# Changing an antibody Fv against an Aspergillus CSD domain-containing protein

The target was a CSD domain-containing protein from Aspergillus, possibly just one domain of it: MPQGVVVFFDPQGYGVISQDSSEQKFPFYGTDIVVGEDEEPSFPHPTTKVQFEVEEQDGQKLAVKIKFIN

The starting Fv, numbered sequentially along each chain, was: VH: EVQLVESGGGLVQPGGSLRLSCAASGFDLRGYIIHWVRQAPGKGLEWVAATLASRDITTYADSVKGRFTISADTSKNTAYLQMNSLRAEDTAVYYCARGEILREAAMDYWGQGTLVTVSS VL: DIQMTQSPSSLSASVGDRVTITCRASQSIYSSLAWYQQKPGKAPKLLIYSASTLQSGVPSRFSGSRSGTDFTLTISSLQPEDFATYYCQQTHNGYTFGQGTKVEIK

Structure prediction before any mutation:
């Protein structure tokens, strides 16, 4: 599973993840962050470490199923 | 080939309304953030509003919230700024501009602007 | 409500000079800062995004840096076409511009 860090997040619900190994960047949406059943959503501040999947939509690769890691 | 063309500017009385259009060509506006930015004569740039039409996201500057509405018609590849309850301080050249999420919504292409004059 | 304070408001310089312009954010914006150039009667042009990433087609004499909430645009050797007004813009929360810095010929 790819890992990376958040480099940008607009509070309106979109941002950028940079993959650790490749430095390739992926857009993401806040609605694609996976939150545990009894957890409050965490804000994806820049520097937040994540794991994610890459999904192609309309010819663009997106980060999806985003989980915070520490 | 990326182009943005604003239209709809003109002279309007205080309290009046005006709708600006931003016609995009060379790209599908659904995939991009479209901004409106204004510049009063002899003054600096002021961001007004933004939309990401593919996700129904809209954001407004405090100075225009409740008076202006940004929207898009993706079938016409055109964004709009509906301006209501206009005031003299809304007098400016209005630009539309394109941003990408990957560039942190920074505005890489701009139109030439359309002048709005709110005359008392 | 993030305020961007740009300084100086104007400066005079000669061709070949090293020019620096600063912008301070009222709170942390991380590296989410862009720089624009605007010439009279023209739309602005993007120079730098993400504090230090040069936009495609922009000459390498332009560079950006960050120290905390202080951001700097540097023109290493001013050219005749660089006399313009420069704006910073935060893209962290909203899209607030600084007030601008006019670079004039000395």
């Amino acid at each position: 599973m790819p890992q990376g860090v958040v480099v940008f997040f607009d509070p309106q619900g979109y941002g950028v993840i940079s993959q650790d190994s490749s430095e390739q960047k992926f857009p993401f949406y806040g609605t694609d962050i996976v939150v545990g059943e009894d957890e409050e959503p965490s804000f994806p501040h820049p520097t937040t470490k994540v794991q994610f999947e890459v999904e192609e939509q309309d010819g663009q690769k997106l980060a999806v199923k985003i989980k915070f890691i520490n | 080939e990326v182009q943005l063309v604003e239209s709809g500017g003109g002279l309007v009385q205080p309290g009046g309304s005006l709708r600006l259009s931003c016609a995009a060509s060379g790209f599908d506006l659904r995939g991009y953030i479209i901004h409106w930015v204004r510049q009063a004569p002899g003054k600096g740039l002021e961001w007004v509003a933004a939309t990401l039409a593919s996700r129904d996201i809209t954001t407004y500057a405090d100075s225009v919230k409740g008076r202006f509405t940004i929207s898009a018609d993706t079938s016409k590849n055109t964004a709009y700024l509906q301006m209501n309850s206009l005031r003299a301080e809304d007098t400016a050249v209005y630009y539309c501009a394109r941003g990408e999420i990957l560039r942190e919504a920074a505005m890489d292409y701009w139109g030439q602007g359309t002048l709005v004059t709110v005359s008392s | 409500d993030i305020q961007m304070t740009q300084s100086p408001s104007s400066l005079s310089a000669s061709v070949g000079d090293r020019v620096t312009i600063t912008c301070r954010a009222s709170q942390s914006i991380y590296s989410s800062l862009a720089w624009y150039q605007q010439k009279p009667g023209k739309a602005p042009k993007l120079l730098i995004y993400s504090a230090s990433t040069l936009q495609s087609g922009v000459p390498s004499r332009f560079s950006g840096s960050r120290s905390g909430t202080d951001f700097t645009l540097t023109i290493s050797s001013l050219q005749p076409e660089d006399f313009a007004t420069y704006y910073c813009q935060q893209t962290h929360n909203g899209y607030t511009f600084g007030q601008g810095t006019k670079v004039e010929i000395k």

All structures and binding outcomes here were computed, not measured.

## Step 1: Heavy-chain R103

With R to K at heavy-chain position 103, in CDR-H3, the predicted interaction was favoured. Neither side chain held a steady contact with the target, and both are positively charged, so the contacts did not explain the gain. K103 was carried forward.

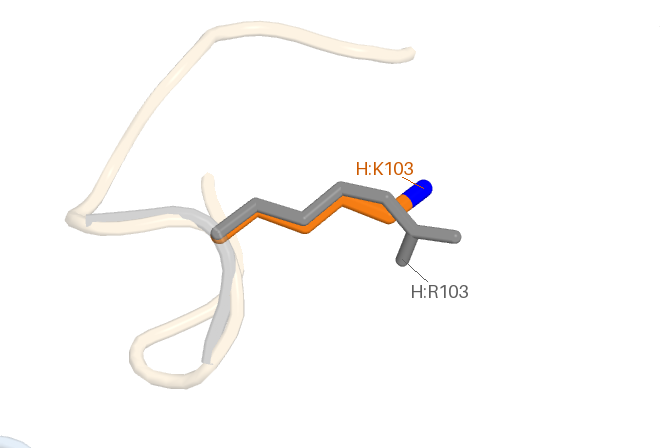
Heavy-chain R to K at position 103, with the old side chain gray, the new one orange and no target residue (blue in other close-ups) near enough to draw. Only one of the repeated predictions is pictured each time, with dashes for its possible hydrogen bonds; only those that persist from model to model count as bonds in the text.

## Step 2: Heavy-chain G31

Following G to F at heavy-chain position 31, predicted affinity turned out higher. This CDR-H1 glycine had made no lasting contact, whereas phenylalanine lay against target D58 and Q60. The ring probably added buried surface, since even polar side chains offer carbon atoms to pack against. F31 joined the current lead.

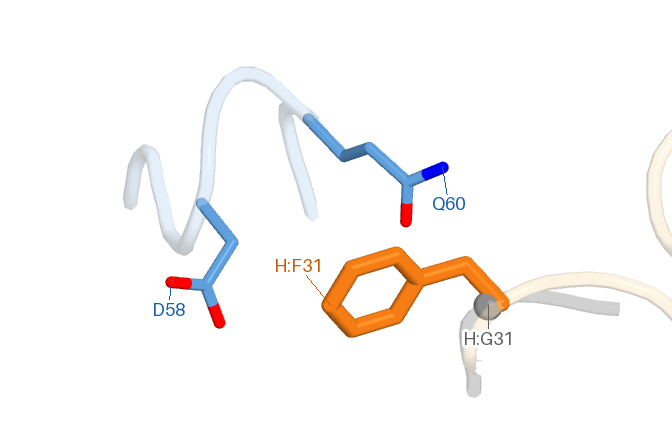
Heavy-chain G to F at position 31, with target D58 and Q60.

## Step 3: Heavy-chain R55

R to W at heavy-chain position 55 gave far weaker predicted binding than the current lead. In CDR-H2, arginine had rested against target Y29, a pairing that can combine packing with cation–π attraction. The tryptophan variant could not be placed with confidence, leaving no reliable contacts to interpret. R55 stayed.

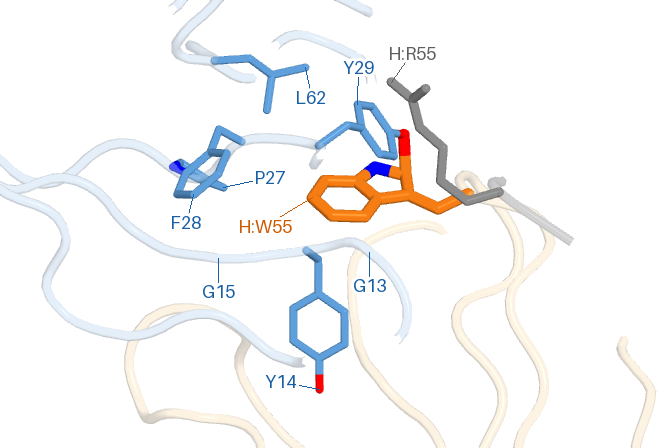
Heavy-chain R to W at position 55, with target residues including Y14, P27 and Y29.

## Step 4: Light-chain Y30

Y to H at light-chain position 30, in CDR-L1, appeared to compromise predicted binding. Both residues met P46 in a target loop. Proline sits well against aromatic faces, and the smaller histidine may have covered it less well in this setting. Tyrosine was kept.

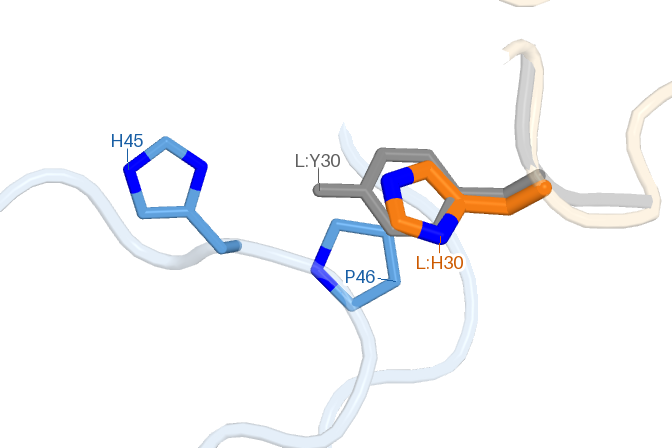
Light-chain Y to H at position 30, with target H45 and P46.

## Step 5: Light-chain Y30

After Y to N at light-chain position 30, the Fv was predicted to bind much more loosely. Asparagine only grazed target P46, suggesting that a short amide was a poor substitute for the ring. A new hydrogen bond from heavy-chain T59 to target Q12 did not compensate, and the change was dropped.

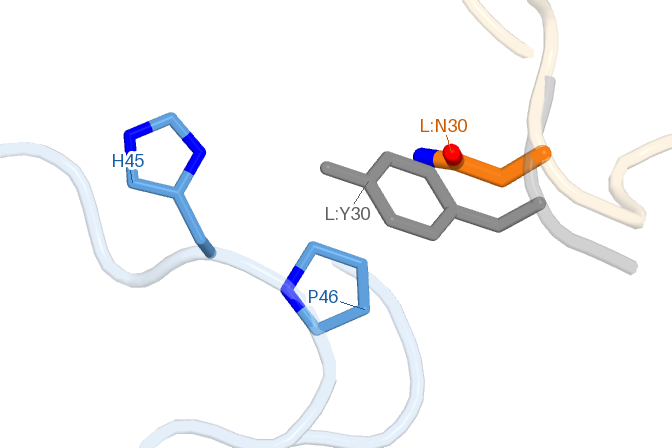
Light-chain Y to N at position 30, with target H45 and P46.

## Step 6: Light-chain Y30

Next came Y to I at light-chain position 30, which lowered the computed affinity. Isoleucine still reached target P46, so hydrophobic contact alone seemed insufficient. A flat ring probably matched the proline better than a branched chain did. Y30 remained.

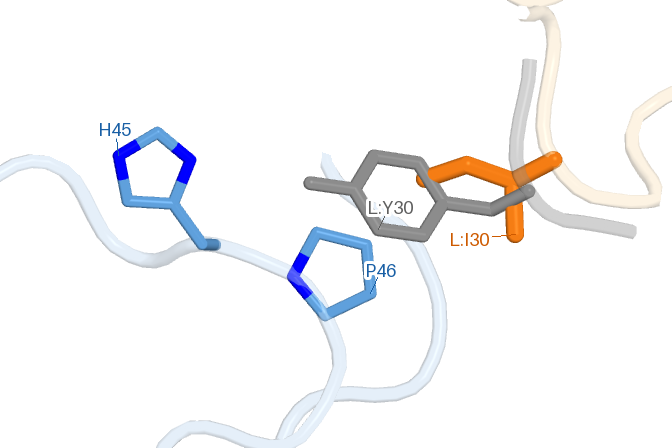
Light-chain Y to I at position 30, with target H45 and P46.

## Step 7: Heavy-chain I57

With I to L at heavy-chain position 57, the modelled interaction was essentially unaffected. Both isomers leaned on target Q12 from CDR-H2, so the position of the branch seemed to matter little. The current lead kept isoleucine.

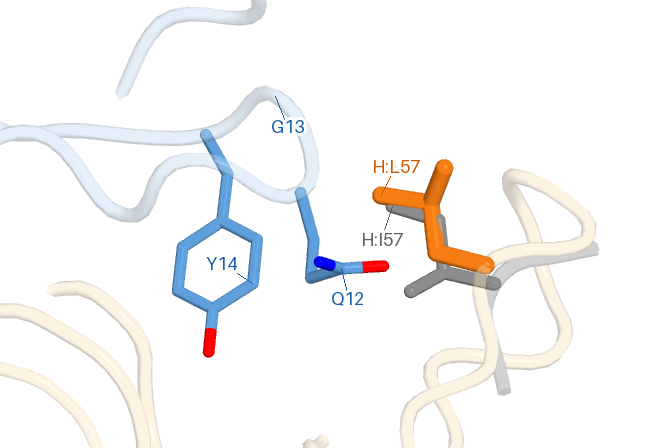
Heavy-chain I to L at position 57, with target Q12, G13 and Y14.

## Step 8: Heavy-chain R55

Predicted affinity following R to Y at heavy-chain position 55 turned out far lower. Tyrosine preserved the contact with target Y29, while heavy-chain L52 gained one with Y29 and heavy-chain I57 one with target G13. Those additions did not explain the loss. With both aromatic replacements faring badly, arginine's charge or flexible reach looked important, and it stayed.

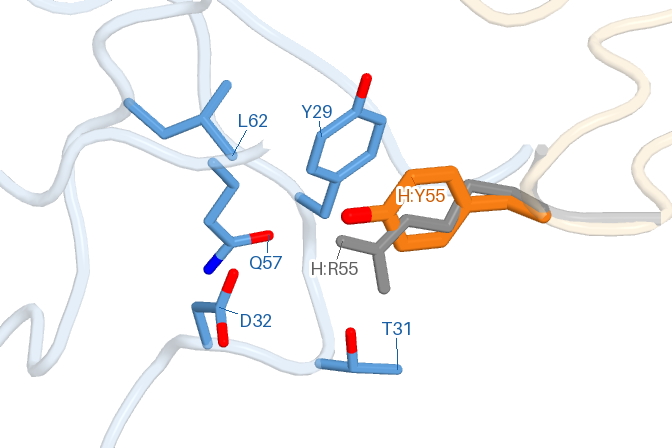
Heavy-chain R to Y at position 55, with target residues including Y29, T31 and D32.

## Step 9: Heavy-chain I57

Against the current lead, I to Q at heavy-chain position 57 was weaker in the prediction. Glutamine made only a glancing contact with target Q12, where isoleucine and leucine had both packed. The site apparently preferred a nonpolar side chain despite its polar partner. I57 was retained.

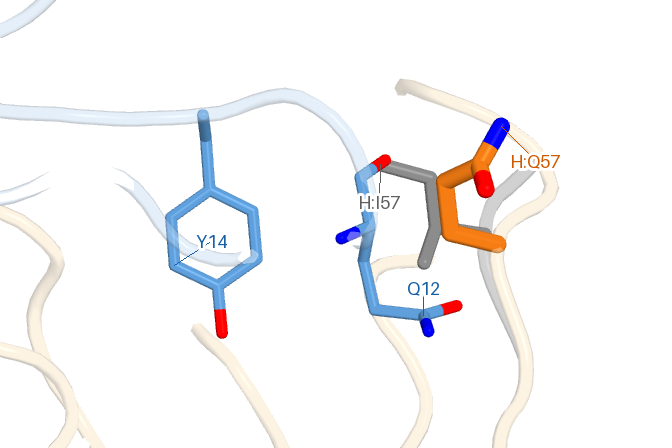
Heavy-chain I to Q at position 57, with target Q12 and Y14.

## Step 10: Light-chain Y30

Y to W at light-chain position 30 appeared neutral for predicted binding. Tryptophan covered target P46 as tyrosine had, consistent with a preference for a broad aromatic face. Its extra bulk brought no evident benefit, so tyrosine stayed.

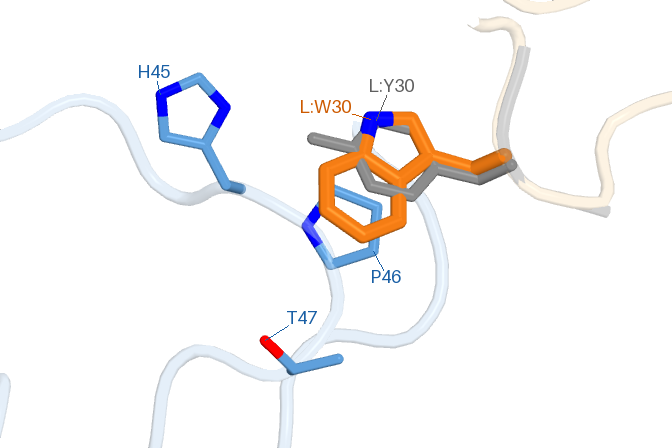
Light-chain Y to W at position 30, with target H45, P46 and T47.

## Step 11: Heavy-chain L102

After L to T at heavy-chain position 102, the Fv was expected to bind more loosely. This CDR-H3 leucine had spanned V16, K25, F26 and P27 on the target's strands. Threonine held only K25 and P27, and neighbouring heavy-chain I101 lost target G15. The shorter, more polar side chain probably left this largely hydrophobic patch underfilled. Leucine was kept.

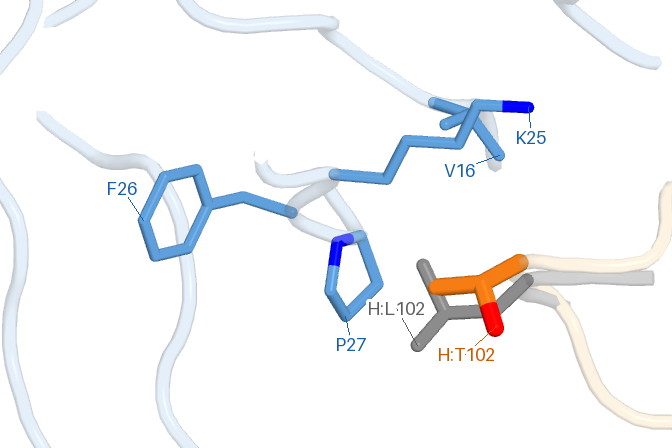
Heavy-chain L to T at position 102, with target V16, K25, F26 and P27.

## Step 12: Light-chain S32

S to N at light-chain position 32, in CDR-L1, raised the predicted affinity. Serine had only brushed target F8, but asparagine formed a hydrogen bond to the backbone of target V7. Light-chain Y30 also picked up target T47. The longer amide plausibly reached a strand backbone group that serine could not. N32 entered the current lead.

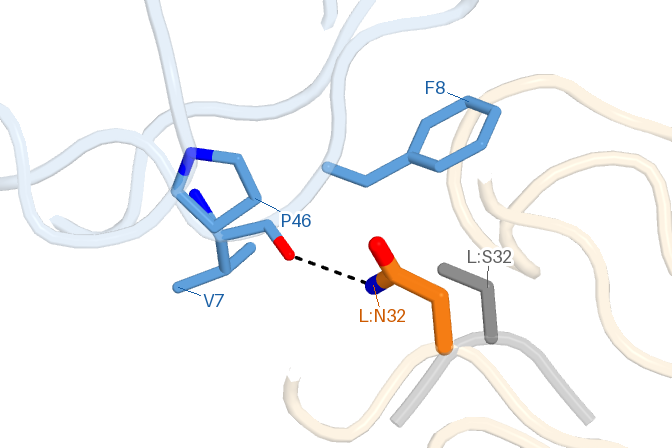
Light-chain S to N at position 32, with target V7, F8 and P46.

## Step 13: Heavy-chain F31

With F to Y at heavy-chain position 31, the predicted interaction was about the same. Phenylalanine had been packed against target D58, while tyrosine made only marginal contact. Either ring seemed acceptable, so that particular contact may not have been the whole benefit over glycine. F31 stayed.

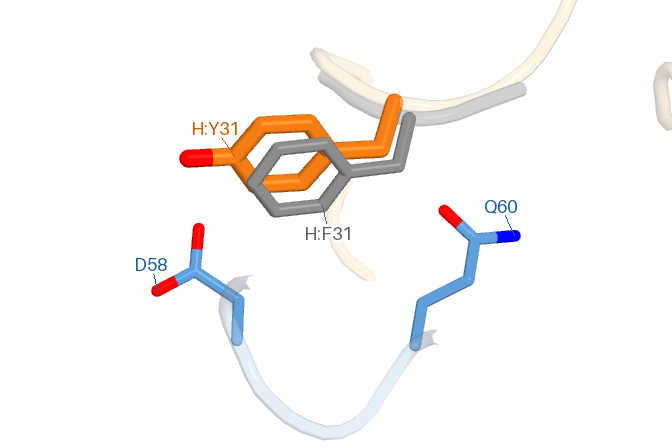
Heavy-chain F to Y at position 31, with target D58 and Q60.

## Step 14: Light-chain H92

Following H to W at light-chain position 92, computed affinity turned out far lower. In CDR-L3, histidine had lightly touched target F9, P11 and P46. Tryptophan settled against P46, light-chain Y30 lost target T47, and heavy-chain I57 gained target G13. Changes in both chains suggested that the bulky indole had shifted the fit. Histidine was retained.

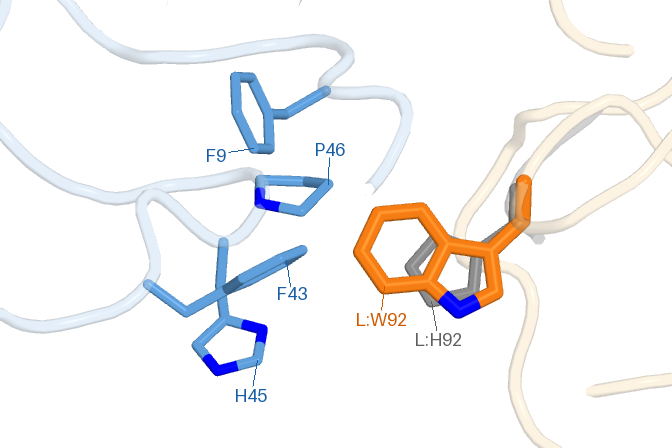
Light-chain H to W at position 92, with target F9, F43, H45 and P46.

## Step 15: Heavy-chain I33

Compared with the current lead, I to M at heavy-chain position 33 gave far weaker modelled binding. Both residues contacted target Y14 from CDR-H1. With methionine, however, heavy-chain L52 lost Y14, and heavy-chain I101 lost target G15 and P27. The compact, branched isoleucine may have supported this cluster in a way the longer, flexible methionine could not. I33 stayed.

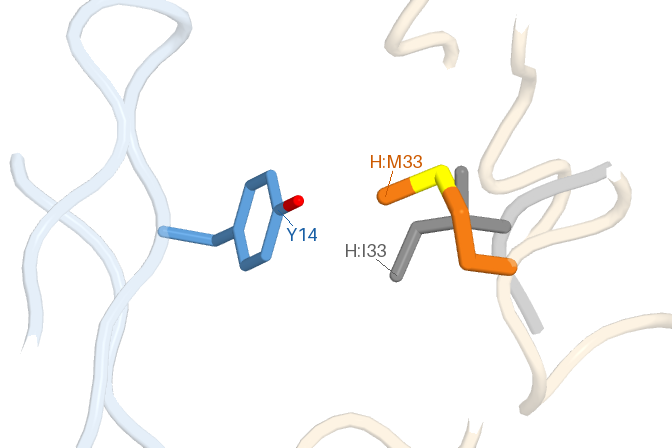
Heavy-chain I to M at position 33, with target Y14.

## Step 16: Light-chain Y30

Y to H at light-chain position 30, now alongside light-chain N32, appeared neutral in the prediction. Histidine kept target P46 but lacked tyrosine's contact with T47. Light-chain H92 gained packing against P46, and heavy-chain F31 lost target D58. The same change had been unfavourable in step 4, so the new hydrogen bond or the help from H92 may have cushioned it. Y30 was kept.

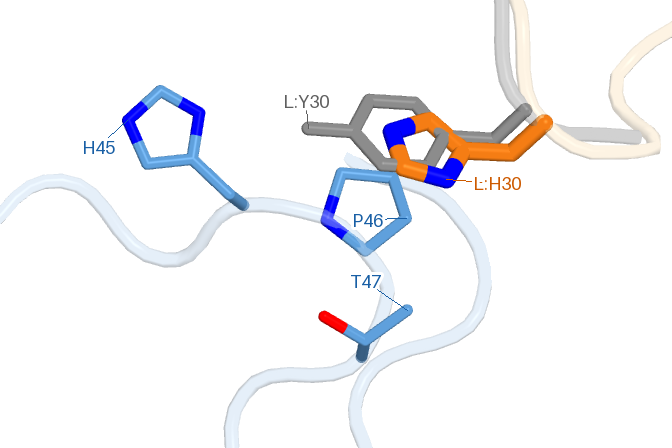
Light-chain Y to H at position 30, with target H45, P46 and T47.

## The resulting design

The best design carried heavy-chain F31 and K103 and light-chain N32. It had a confidently modelled interface and was predicted to bind far better than the starting Fv.

Its sequence was: VH: EVQLVESGGGLVQPGGSLRLSCAASGFDLRFYIIHWVRQAPGKGLEWVAATLASRDITTYADSVKGRFTISADTSKNTAYLQMNSLRAEDTAVYYCARGEILKEAAMDYWGQGTLVTVSS VL: DIQMTQSPSSLSASVGDRVTITCRASQSIYSNLAWYQQKPGKAPKLLIYSASTLQSGVPSRFSGSRSGTDFTLTISSLQPEDFATYYCQQTHNGYTFGQGTKVEIK

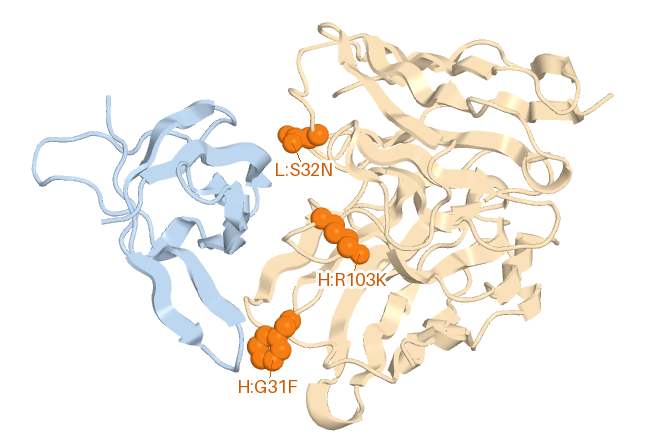
The whole final complex, with the target pale blue, the Fv pale orange and side chains differing from the start as orange spheres.

## What this target wants

The predictions favoured a nonpolar heavy-chain core: I33, L52, I57 and I101 around target Y14, and L102 across target V16, K25, F26 and P27. Leucine also served at position 57. Heavy-chain position 55 did best as arginine, which in the final model lay against target Y29 and hydrogen-bonded to target T31. An aromatic ring was favoured at heavy-chain position 31, near target D58, and lysine at 103, for no visible reason.

On the light chain, the predictions favoured tyrosine or tryptophan at position 30 over target P46, with histidine comparable only once N32 was present. Asparagine at 32 supplied the bond to the target's V7 backbone. Light-chain Y95, hydrogen-bonded to target D10 and Y14, was never varied, nor were light-chain N93 against P11 and heavy-chain T59 and E104 against Q12 and F8.

The changes to avoid, by these predictions, were polar replacements at heavy-chain 57 and 102, methionine at heavy-chain 33, aromatics at heavy-chain 55, non-aromatic residues at light-chain 30 and tryptophan at light-chain 92.